# Nanobody design against 30S ribosomal protein S23 from Kosmotoga

Target sequence: MDYVKDIYEITRNFPNDEKFALTNQLRRAAISIPSNISEGSARKTKRDFCHFLDMARGSLNETVTQLLIAQKLNYISKEYLDNTLEKAERINMMLFKLKKAITQNMINEHQR

Starting nanobody (both chains are numbered sequentially, with no antibody numbering scheme): EVQLVESGGGLVQAGGSLRLSCVASGINVSSNALAWYRQPPGNERDWVATILMGLPIYADSVKGRFTVSRDNAKNTLYLQMNSLEPEDTATYYCWDMDNDIWGQGTLVTVSS

A model of the two together, with the target as the first chain:
């Protein structure tokens, strides 16, 4: 949730003419990250859960691209970008590790 | 330096409950991804539960019986284990996914 909160806070500083463009797209992509995780966790199969985790990673990557654009347009500083991308990489790694954990549990169950 | 210390393990009868604690130092439980793993005797570690982006997520084998939570003021991650079964017998570990740091573990034994 800190990542989504950070994006909402910084996009308040974007030019008003981005309200229905970059600001909206960035906020939508950010919300999709936890939304896909939550949707996947409610699914009946581990395969579906992993699919939603992949979708969450896709949404995360979308925010990374949009933050890079925002920095190139001088809407955010390089320092803010670098700090926020570090948070994004931690989330990416955690999504990957969670997917790996789900897959490993499947393997362990078959070996018992 | 990051340290994780688990506690609350012990011997319990099937159908019973335990609450495990993982006290963190050197990190904030509110901003780091923490997970519970368990290692059954003679087996590999299995993922149990994670809080990711504020969302509690569970392995299928513990859904509905276990609850992961955190207390930011005490910098502590909890695992509430209800309706315990002999198959839940394991050493339970707290894992900091960001720094790849493990606690020492706490033994839970569920007797039939």
């Amino acid at each position: 949730m800190d990542y989504v909160k950070d994006i909402y806070e910084i996009t308040r500083n974007f030019p008003n003419d981005e309200k229905f463009a970059l600001t909206n797209q960035l906020r939508r992509a950010a919300i999709s990250i936890p939304s896909n995780i939550s949707e996947g966790s409610a699914r009946k199969t581990k395969r579906d859960f992993c699919h939603f985790l992949d979708m969450a990673r896709g949404s995360l990557n979308e925010t990374v691209t949009q933050l890079l654009i925002a920095q190139k347009l001088n809407y955010i500083s390089k320092e803010y970008l670098d700090n926020t991308l570090e948070k994004a990489e931690r989330i990416n790694m955690m999504l990957f590790k969670l997917k790996k954990a789900i897959t490993q549990n499947m393997i362990n169950e078959h070996q018992r | 330096e990051v340290q994780l210390v688990e506690s609350g393990g012990g011997l319990v009868q099937a159908g019973g409950s335990l609450r495990l604690s993982c006290v963190a130092s050197g990190i904030n439980v509110s901003s780091n991804a923490l997970a519970w793993y368990r290692q059954p005797p003679g087996n590999e570690r299995d993922w149990v539960a994670t809080i990711l982006m504020g969302l509690p997520i569970y392995a299928d084998s513990v859904k509905g019986r276990f609850t992961v939570s955190r207390d930011n003021a005490k910098n502590t991650l909890y695992l509430q284990m209800n309706s315990l079964e002999p198959e839940d017998t394991a050493t339970y570990y707290c894992w900091d996914m960001d720094n790849d740091i493990w606690g020492q573990g706490t033994l839970v034994t569920v007797s039939s």

All structures and binding outcomes here are computed predictions, not measurements.

## CDR3 and the target surface around M94

The first variant carries M97F/D98E in the binder's CDR3. M97 rests against target M94 and K97 and makes a backbone hydrogen bond to K97, while D98 only grazes target R90 and M93.

The pair is predicted to improve binding by a large margin and becomes the baseline. F97 keeps the methionine's contacts and adds target M93, and E98 forms a salt bridge with target R90. Elsewhere, binder D60 gains a salt bridge with target K46. The ring probably covers more nonpolar surface, and glutamate's extra carbon probably brings its charge within reach of the arginine, but neither substitution can be credited separately.

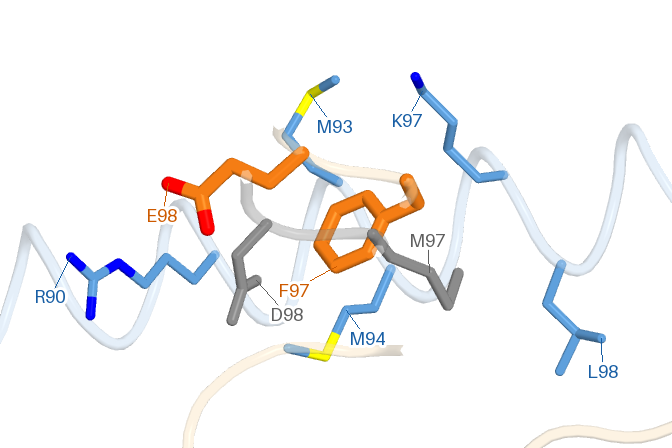
M97F/D98E near target R90, M93, M94 and K97, with old side chains in gray, new ones in orange and target residues in blue. Only one of the repeated predictions is pictured each time, with dashes for its possible hydrogen bonds; a bond that most other predictions lack is treated as absent in the text.

## CDR2 and the neighboring loops

L55Y changes a CDR2 leucine that lies against P34, I37 and S38 on a target helix. The calculation strongly disfavors it, and no reliable binding mode emerges. A long, rigid ring may not fit where the shorter leucine meets the helix.

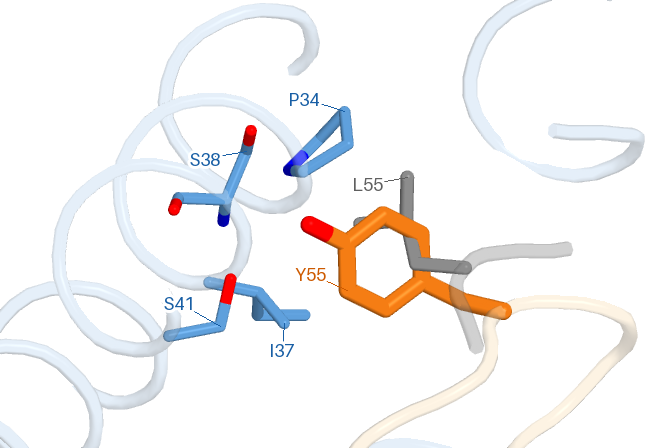
L55Y laid onto the earlier design's pose, with target P34, I37, S38 and S41.

M53Y/F97Y puts tyrosines in both CDR2 and CDR3. Binder M53 nestles against target I33, I37 and I91, and F97 covers target M93, M94 and K97, with its backbone bonded to K97.

This variant comes out far behind in the prediction, and its placement on the target is uncertain. A flexible methionine can mold itself to a cluster of isoleucines in a way that tyrosine may not, though this variant alone cannot show which substitution is responsible.

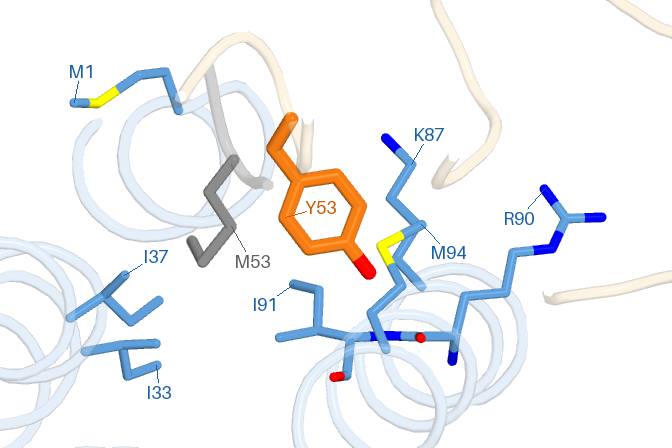
M53Y laid onto the earlier design's pose, with target I33, I37, I91 and M94.

S31N/F97L combines a change in CDR1, where S31 just brushes target M94, with a smaller side chain in place of the F97 ring that spans target M93, M94 and K97. It underperforms badly in silico and yields no dependable complex. Leucine may cover too little of the patch, but an effect of the asparagine cannot be excluded.

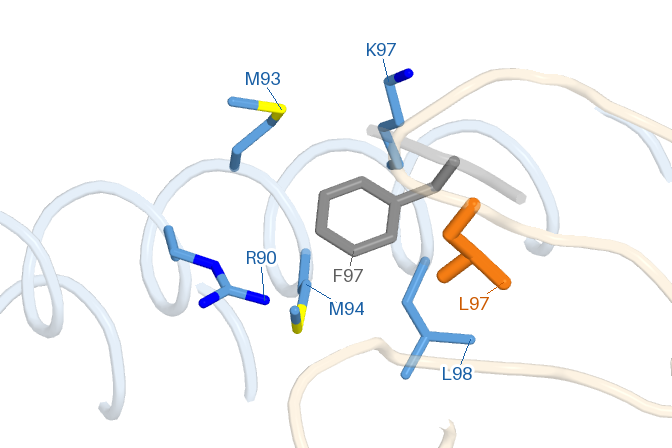
F97L with target R90, M93, M94, K97 and L98.

L52I/L55Q alters two CDR2 leucines. L52 sits against target I37, M94 and L95, and L55 against target P34, I37 and S38.

The pair is predicted to impair binding severely, leaving no trustworthy pose. Isoleucine moves the branch point next to the backbone, and glutamine brings a polar amide to a mostly nonpolar contact. Either could spoil the fit.

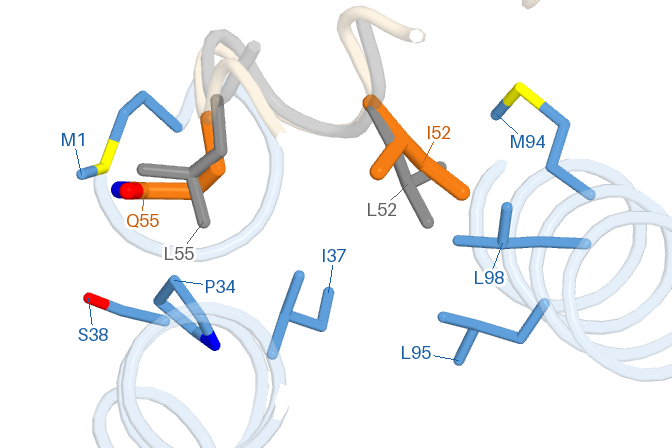
L52I/L55Q with target P34, I37, S38, M94 and L95.

A59S adds a hydroxyl to a CDR2 alanine that makes only glancing contact with target N105. The variant is heavily disfavored by the calculation.

S59 remains at the fringe of N105. Binder W47 gains contact with target F49, while the salt bridge from binder D60 to target K46 and the contact of F97 with target M93 disappear. These shifts suggest a slight resettling of the nanobody, but the local contacts do not explain so large a penalty.

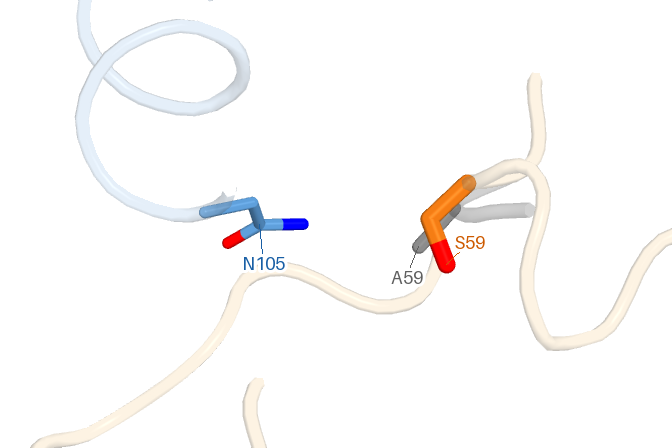
A59S with target N105.

L55F/F97M places a ring at binder position 55, where leucine meets target P34, I37 and S38, and restores the original methionine in place of F97, which lies over target M93, M94 and K97. The prediction puts it far behind the baseline, with no settled orientation on the target. Crowding at position 55 would be consistent with L55Y, although the loss of the CDR3 ring could also contribute.

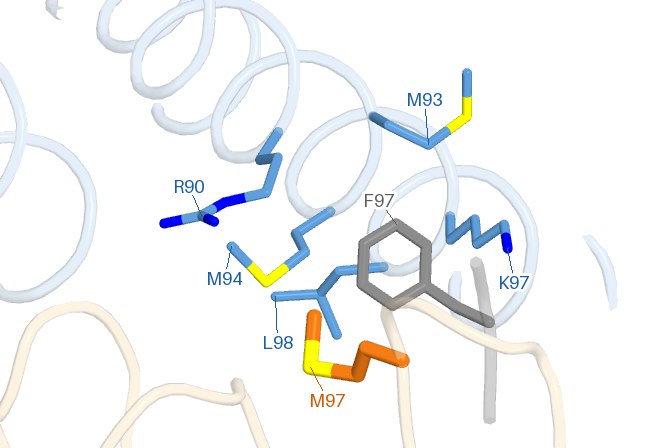
F97M with target R90, M93, M94, K97 and L98.

T50V swaps a hydroxyl for a methyl group at a CDR2 position that has no consistent contact with the target. It is predicted to impair binding greatly, and the complex cannot be modelled reliably. Interface contacts offer no explanation. The hydroxyl may help support the nanobody's own structure near CDR2.

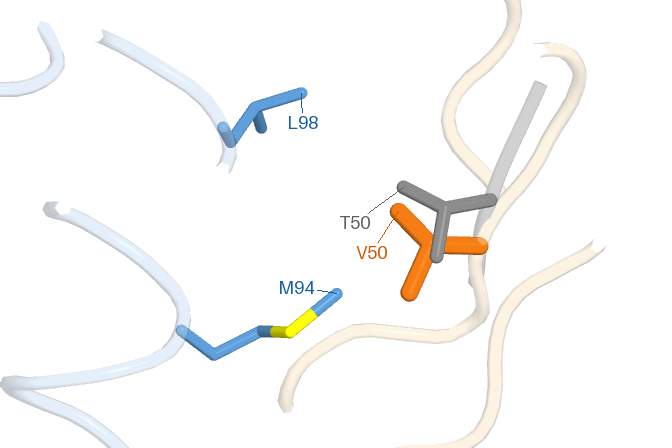
T50V with target M94 and L98.

## The rim near target R90 and N105

S31E places an acidic side chain in CDR1, where the serine has only a faint contact with target M94. The variant outperforms the baseline in silico and replaces it, so the design now carries S31E/M97F/D98E.

E31 comes marginally close to target R90, and binder F97 loses its contact with target M93. No new salt bridge appears, so the contacts do not readily account for the gain. Longer-range attraction between the glutamate and this positively charged part of the target is one possibility.

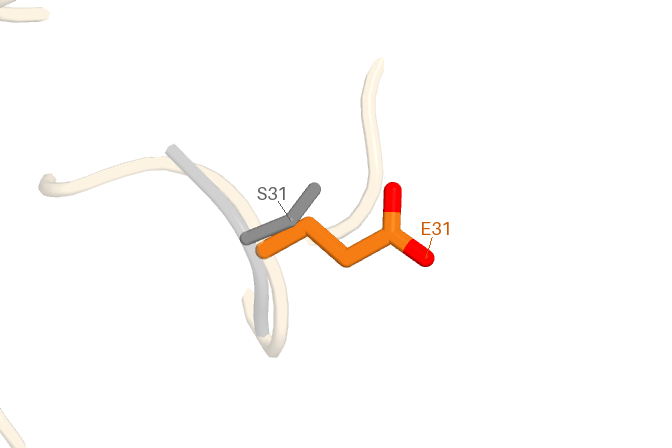
S31E, with no target residue close enough to be drawn.

A59T changes the binder alanine that skims target N105. The prediction is essentially level with the baseline, and A59 is retained.

T59 forms a hydrogen bond with N105. At the rim, such a bond may merely replace one with water and bring little net gain. Serine has a hydroxyl too, yet on the previous baseline it made no such bond and fared much worse, so the hydroxyl alone does not determine the result here.

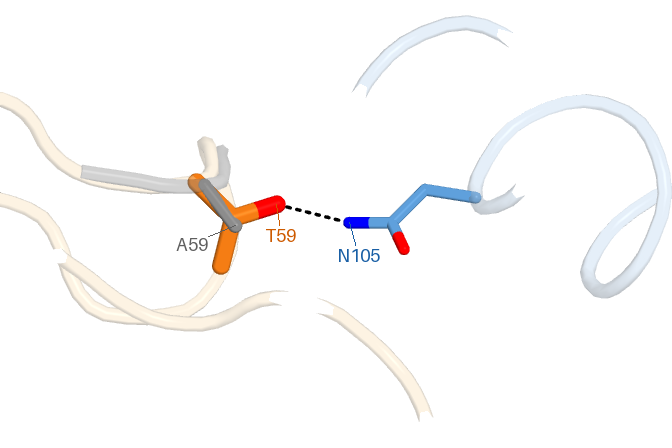
A59T with target N105.

## The surface around target I37, M94 and L98

L55F, this time on its own, replaces the binder leucine that rests on target P34, I37 and S38. The calculation disfavors it by a wide margin and finds no convincing pose.

Phenylalanine and tyrosine give the same result here, which points to the ring's size or shape more than to tyrosine's hydroxyl. L55F could also account for the outcome of L55F/F97M, so that pair says little about methionine at binder position 97.

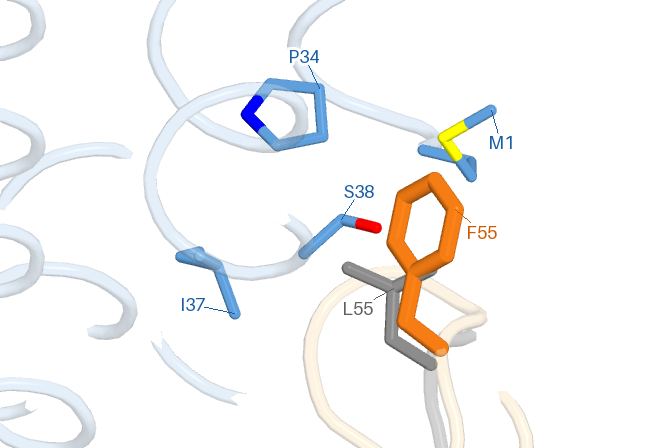
L55F with target M1, P34, I37 and S38.

L52H introduces an imidazole where the binder's leucine fits among target I37, M94 and L95. It falls far behind in the prediction, with no well-defined complex. Histidine is flat and polar, and these nonpolar side chains probably offer neither a matching shape nor partners for its nitrogens.

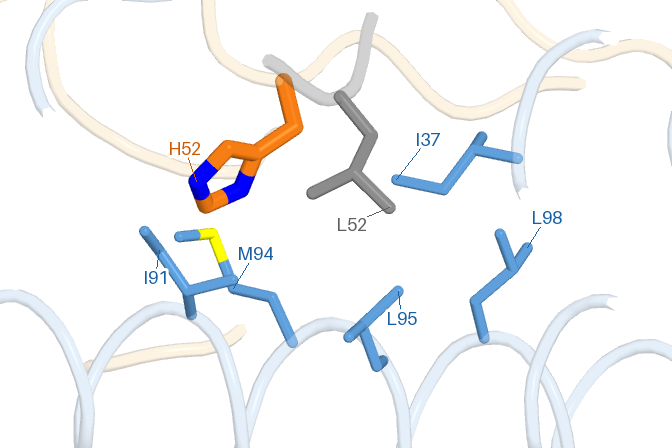
L52H laid onto the earlier design's pose, with target I37, M94, L95 and L98.

A33W/L52N changes two binder residues that share target M94. A33 in CDR1 touches it directly, and L52 contacts it along with target I37 and L95.

The variant greatly underperforms in silico, and its position on the target is unresolved. Tryptophan may be too large for the space alanine occupies, while asparagine would put a polar group in a greasy site. The two effects cannot be separated.

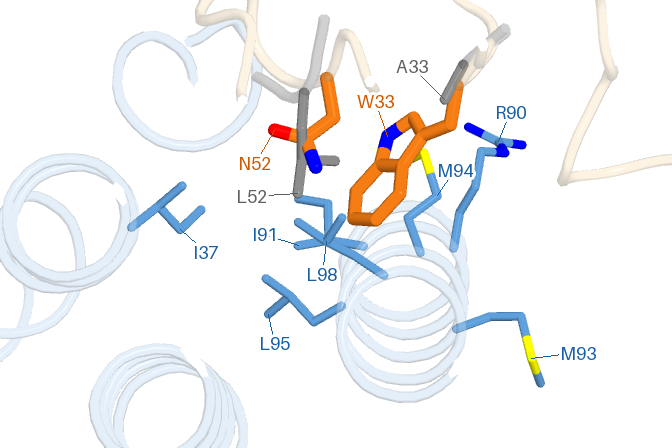
A33W/L52N laid onto the earlier design's pose, with target I37, I91, M94 and L95.

F97Y adds a hydroxyl to the CDR3 ring, which in this baseline lies against target M94, K97 and L98, with a backbone hydrogen bond to K97. Predicted binding is about unchanged, and F97 stays.

Y97 preserves the M94 and K97 contacts and the backbone bond, though it no longer engages L98. The site seems to accept either ring. This makes M53Y the likelier cause of the drop with M53Y/F97Y, although that pair was built on an earlier baseline.

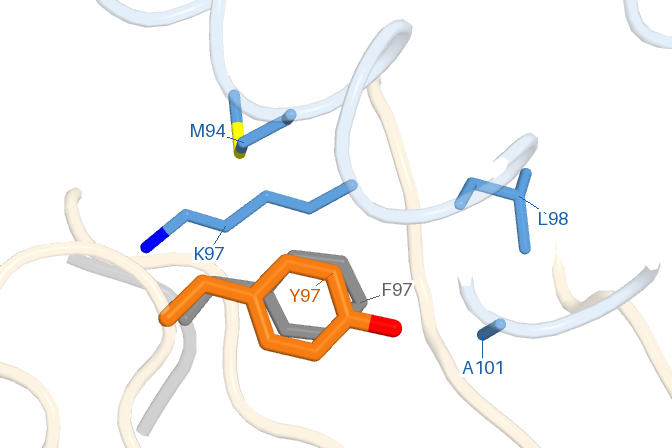
F97Y with target M94, K97, L98 and A101.

L52Y puts a large aromatic residue in place of the binder leucine that adjoins target I37, M94 and L95. Binding is predicted to be sharply impaired, and no credible pose results. As with histidine, a rigid ring with a polar group seems poorly matched to a site that leucine fills.

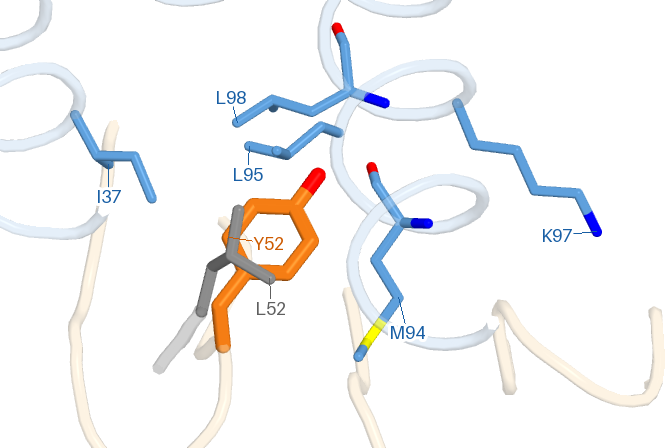
L52Y laid onto the earlier design's pose, with target I37, M94, L95 and L98.

I57A shortens a CDR2 side chain that leans on target I37 and F49. This variant is strongly disfavored by the calculation, which cannot place it with any certainty. A methyl group is probably too short to reach the target's nonpolar surface, leaving a gap beside I37.

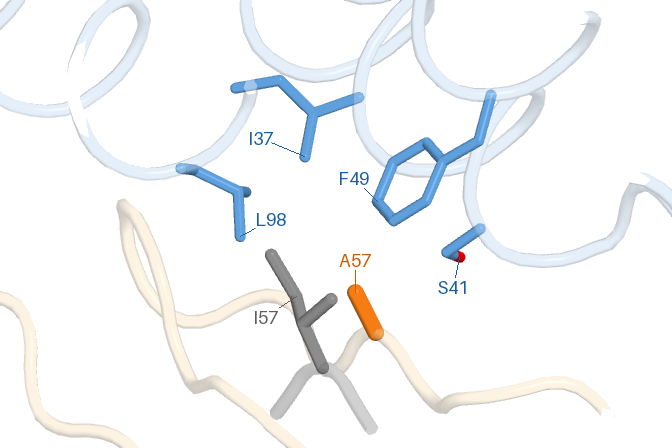
I57A with target I37, S41, F49 and L98.

L52M exchanges the branched binder leucine that contacts target I37, M94 and L95 for an unbranched nonpolar side chain. It comes out a long way behind in the prediction.

M52 keeps target M94 and reaches L98, but lets go of I37 and L95. Farther away, framework residues N43 and E44 of the binder lose their hydrogen bonds to target R112, and N43 no longer rests against it. Together with the other substitutions at position 52, this suggests that the site needs leucine's particular shape as well as its hydrophobicity.

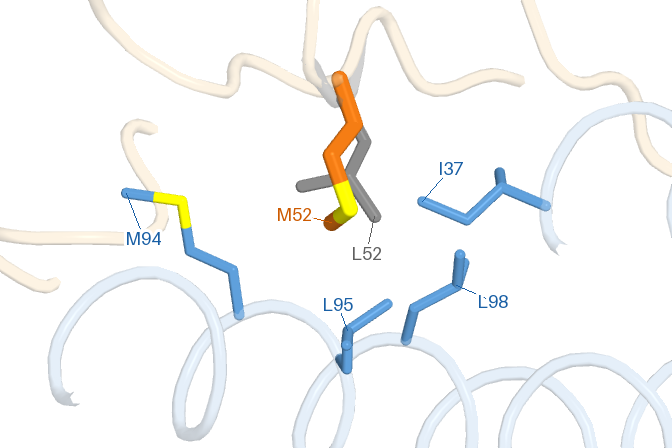
L52M with target I37, M94, L95 and L98.

I57L moves the branch point of the binder side chain that meets target I37 and F49. The substitution is predicted to improve binding and joins the baseline.

L57 retains the contact with I37 but not the one with F49, so added contacts do not explain the gain. Leucine may sit against I37 with less strain while supplying the nonpolar bulk that alanine lacks.

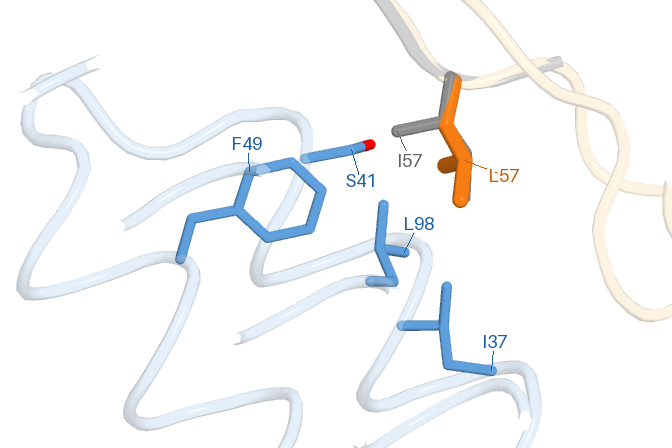
I57L with target I37, S41, F49 and L98.

## CDR1 beside target R90

E31P replaces the binder glutamate, whose backbone forms a hydrogen bond with target R90 in the current baseline. The variant underperforms severely in silico, without a reliable docked arrangement, and E31 is kept.

Proline removes the negative charge and restricts the backbone. Since the uncharged serine allows a modelled complex at this position, distortion of CDR1 seems a likelier main cause than the lost charge.

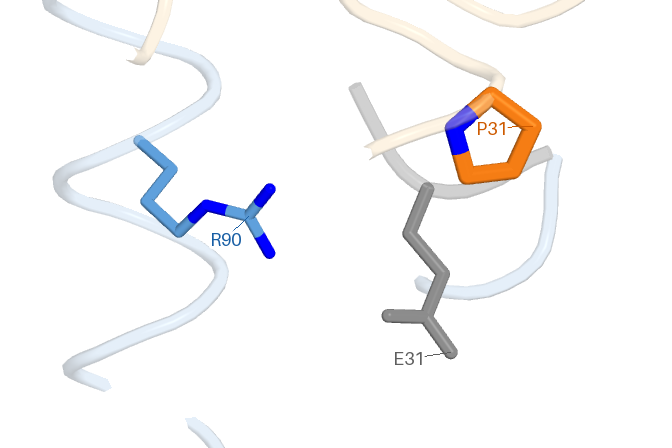
E31P laid onto the earlier design's pose, with target R90.

## The complete interface

The best design carries S31E/I57L/M97F/D98E. It comes out far ahead of the starting nanobody in the prediction, and its interface is modelled with confidence.

Final sequence: EVQLVESGGGLVQAGGSLRLSCVASGINVSENALAWYRQPPGNERDWVATILMGLPLYADSVKGRFTVSRDNAKNTLYLQMNSLEPEDTATYYCWDFENDIWGQGTLVTVSS

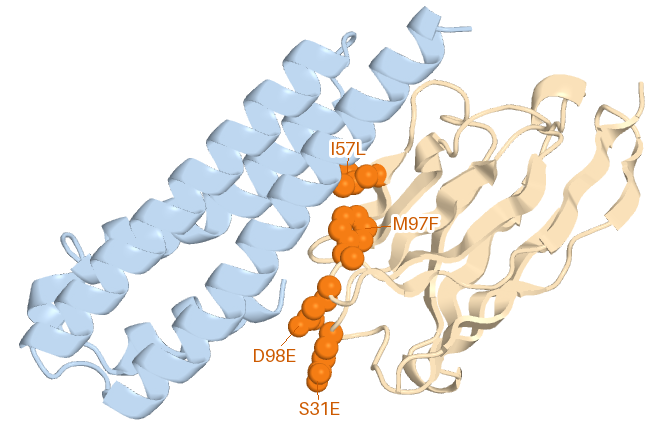
The whole final complex, with the target in pale blue, the binder in pale orange and the side chains that differ from the start as orange spheres.

## What the target wants from a binder

The predictions favor closely fitted aliphatic side chains from CDR2 on the target's nonpolar helical surface. Binder L52 meets target M94 and L95, M53 meets I33 and I91, L55 meets M1, P34 and I37, and L57 meets I37. The backbone of M53 also hydrogen bonds with that of target M1. Leucine is the preferred residue among those tried at positions 52, 55 and 57.

Around target M94, K97 and L98, the calculations accept phenylalanine or tyrosine at binder position 97, with binder A33 against M94 and W95 against K97. Near target R90, the favored design is acidic, with E98 forming a salt bridge and E31 bonding through its backbone.

The binder's framework also contributes in the model, although no variant alters it. W47 lies against target L98, A101 and I102, residues 43 to 46 make polar contacts with target N108 and R112, D60 pairs with target K46, and K63 bonds to the backbone of target S41.

The predictions argue against rings at binder positions 52 and 55, methionine at 52, alanine at 57 and proline at 31. They also disfavor the seemingly mild T50V and A59S. The evidence against tyrosine at 53, tryptophan at 33 and leucine at 97 is weaker, because each appears only alongside another substitution.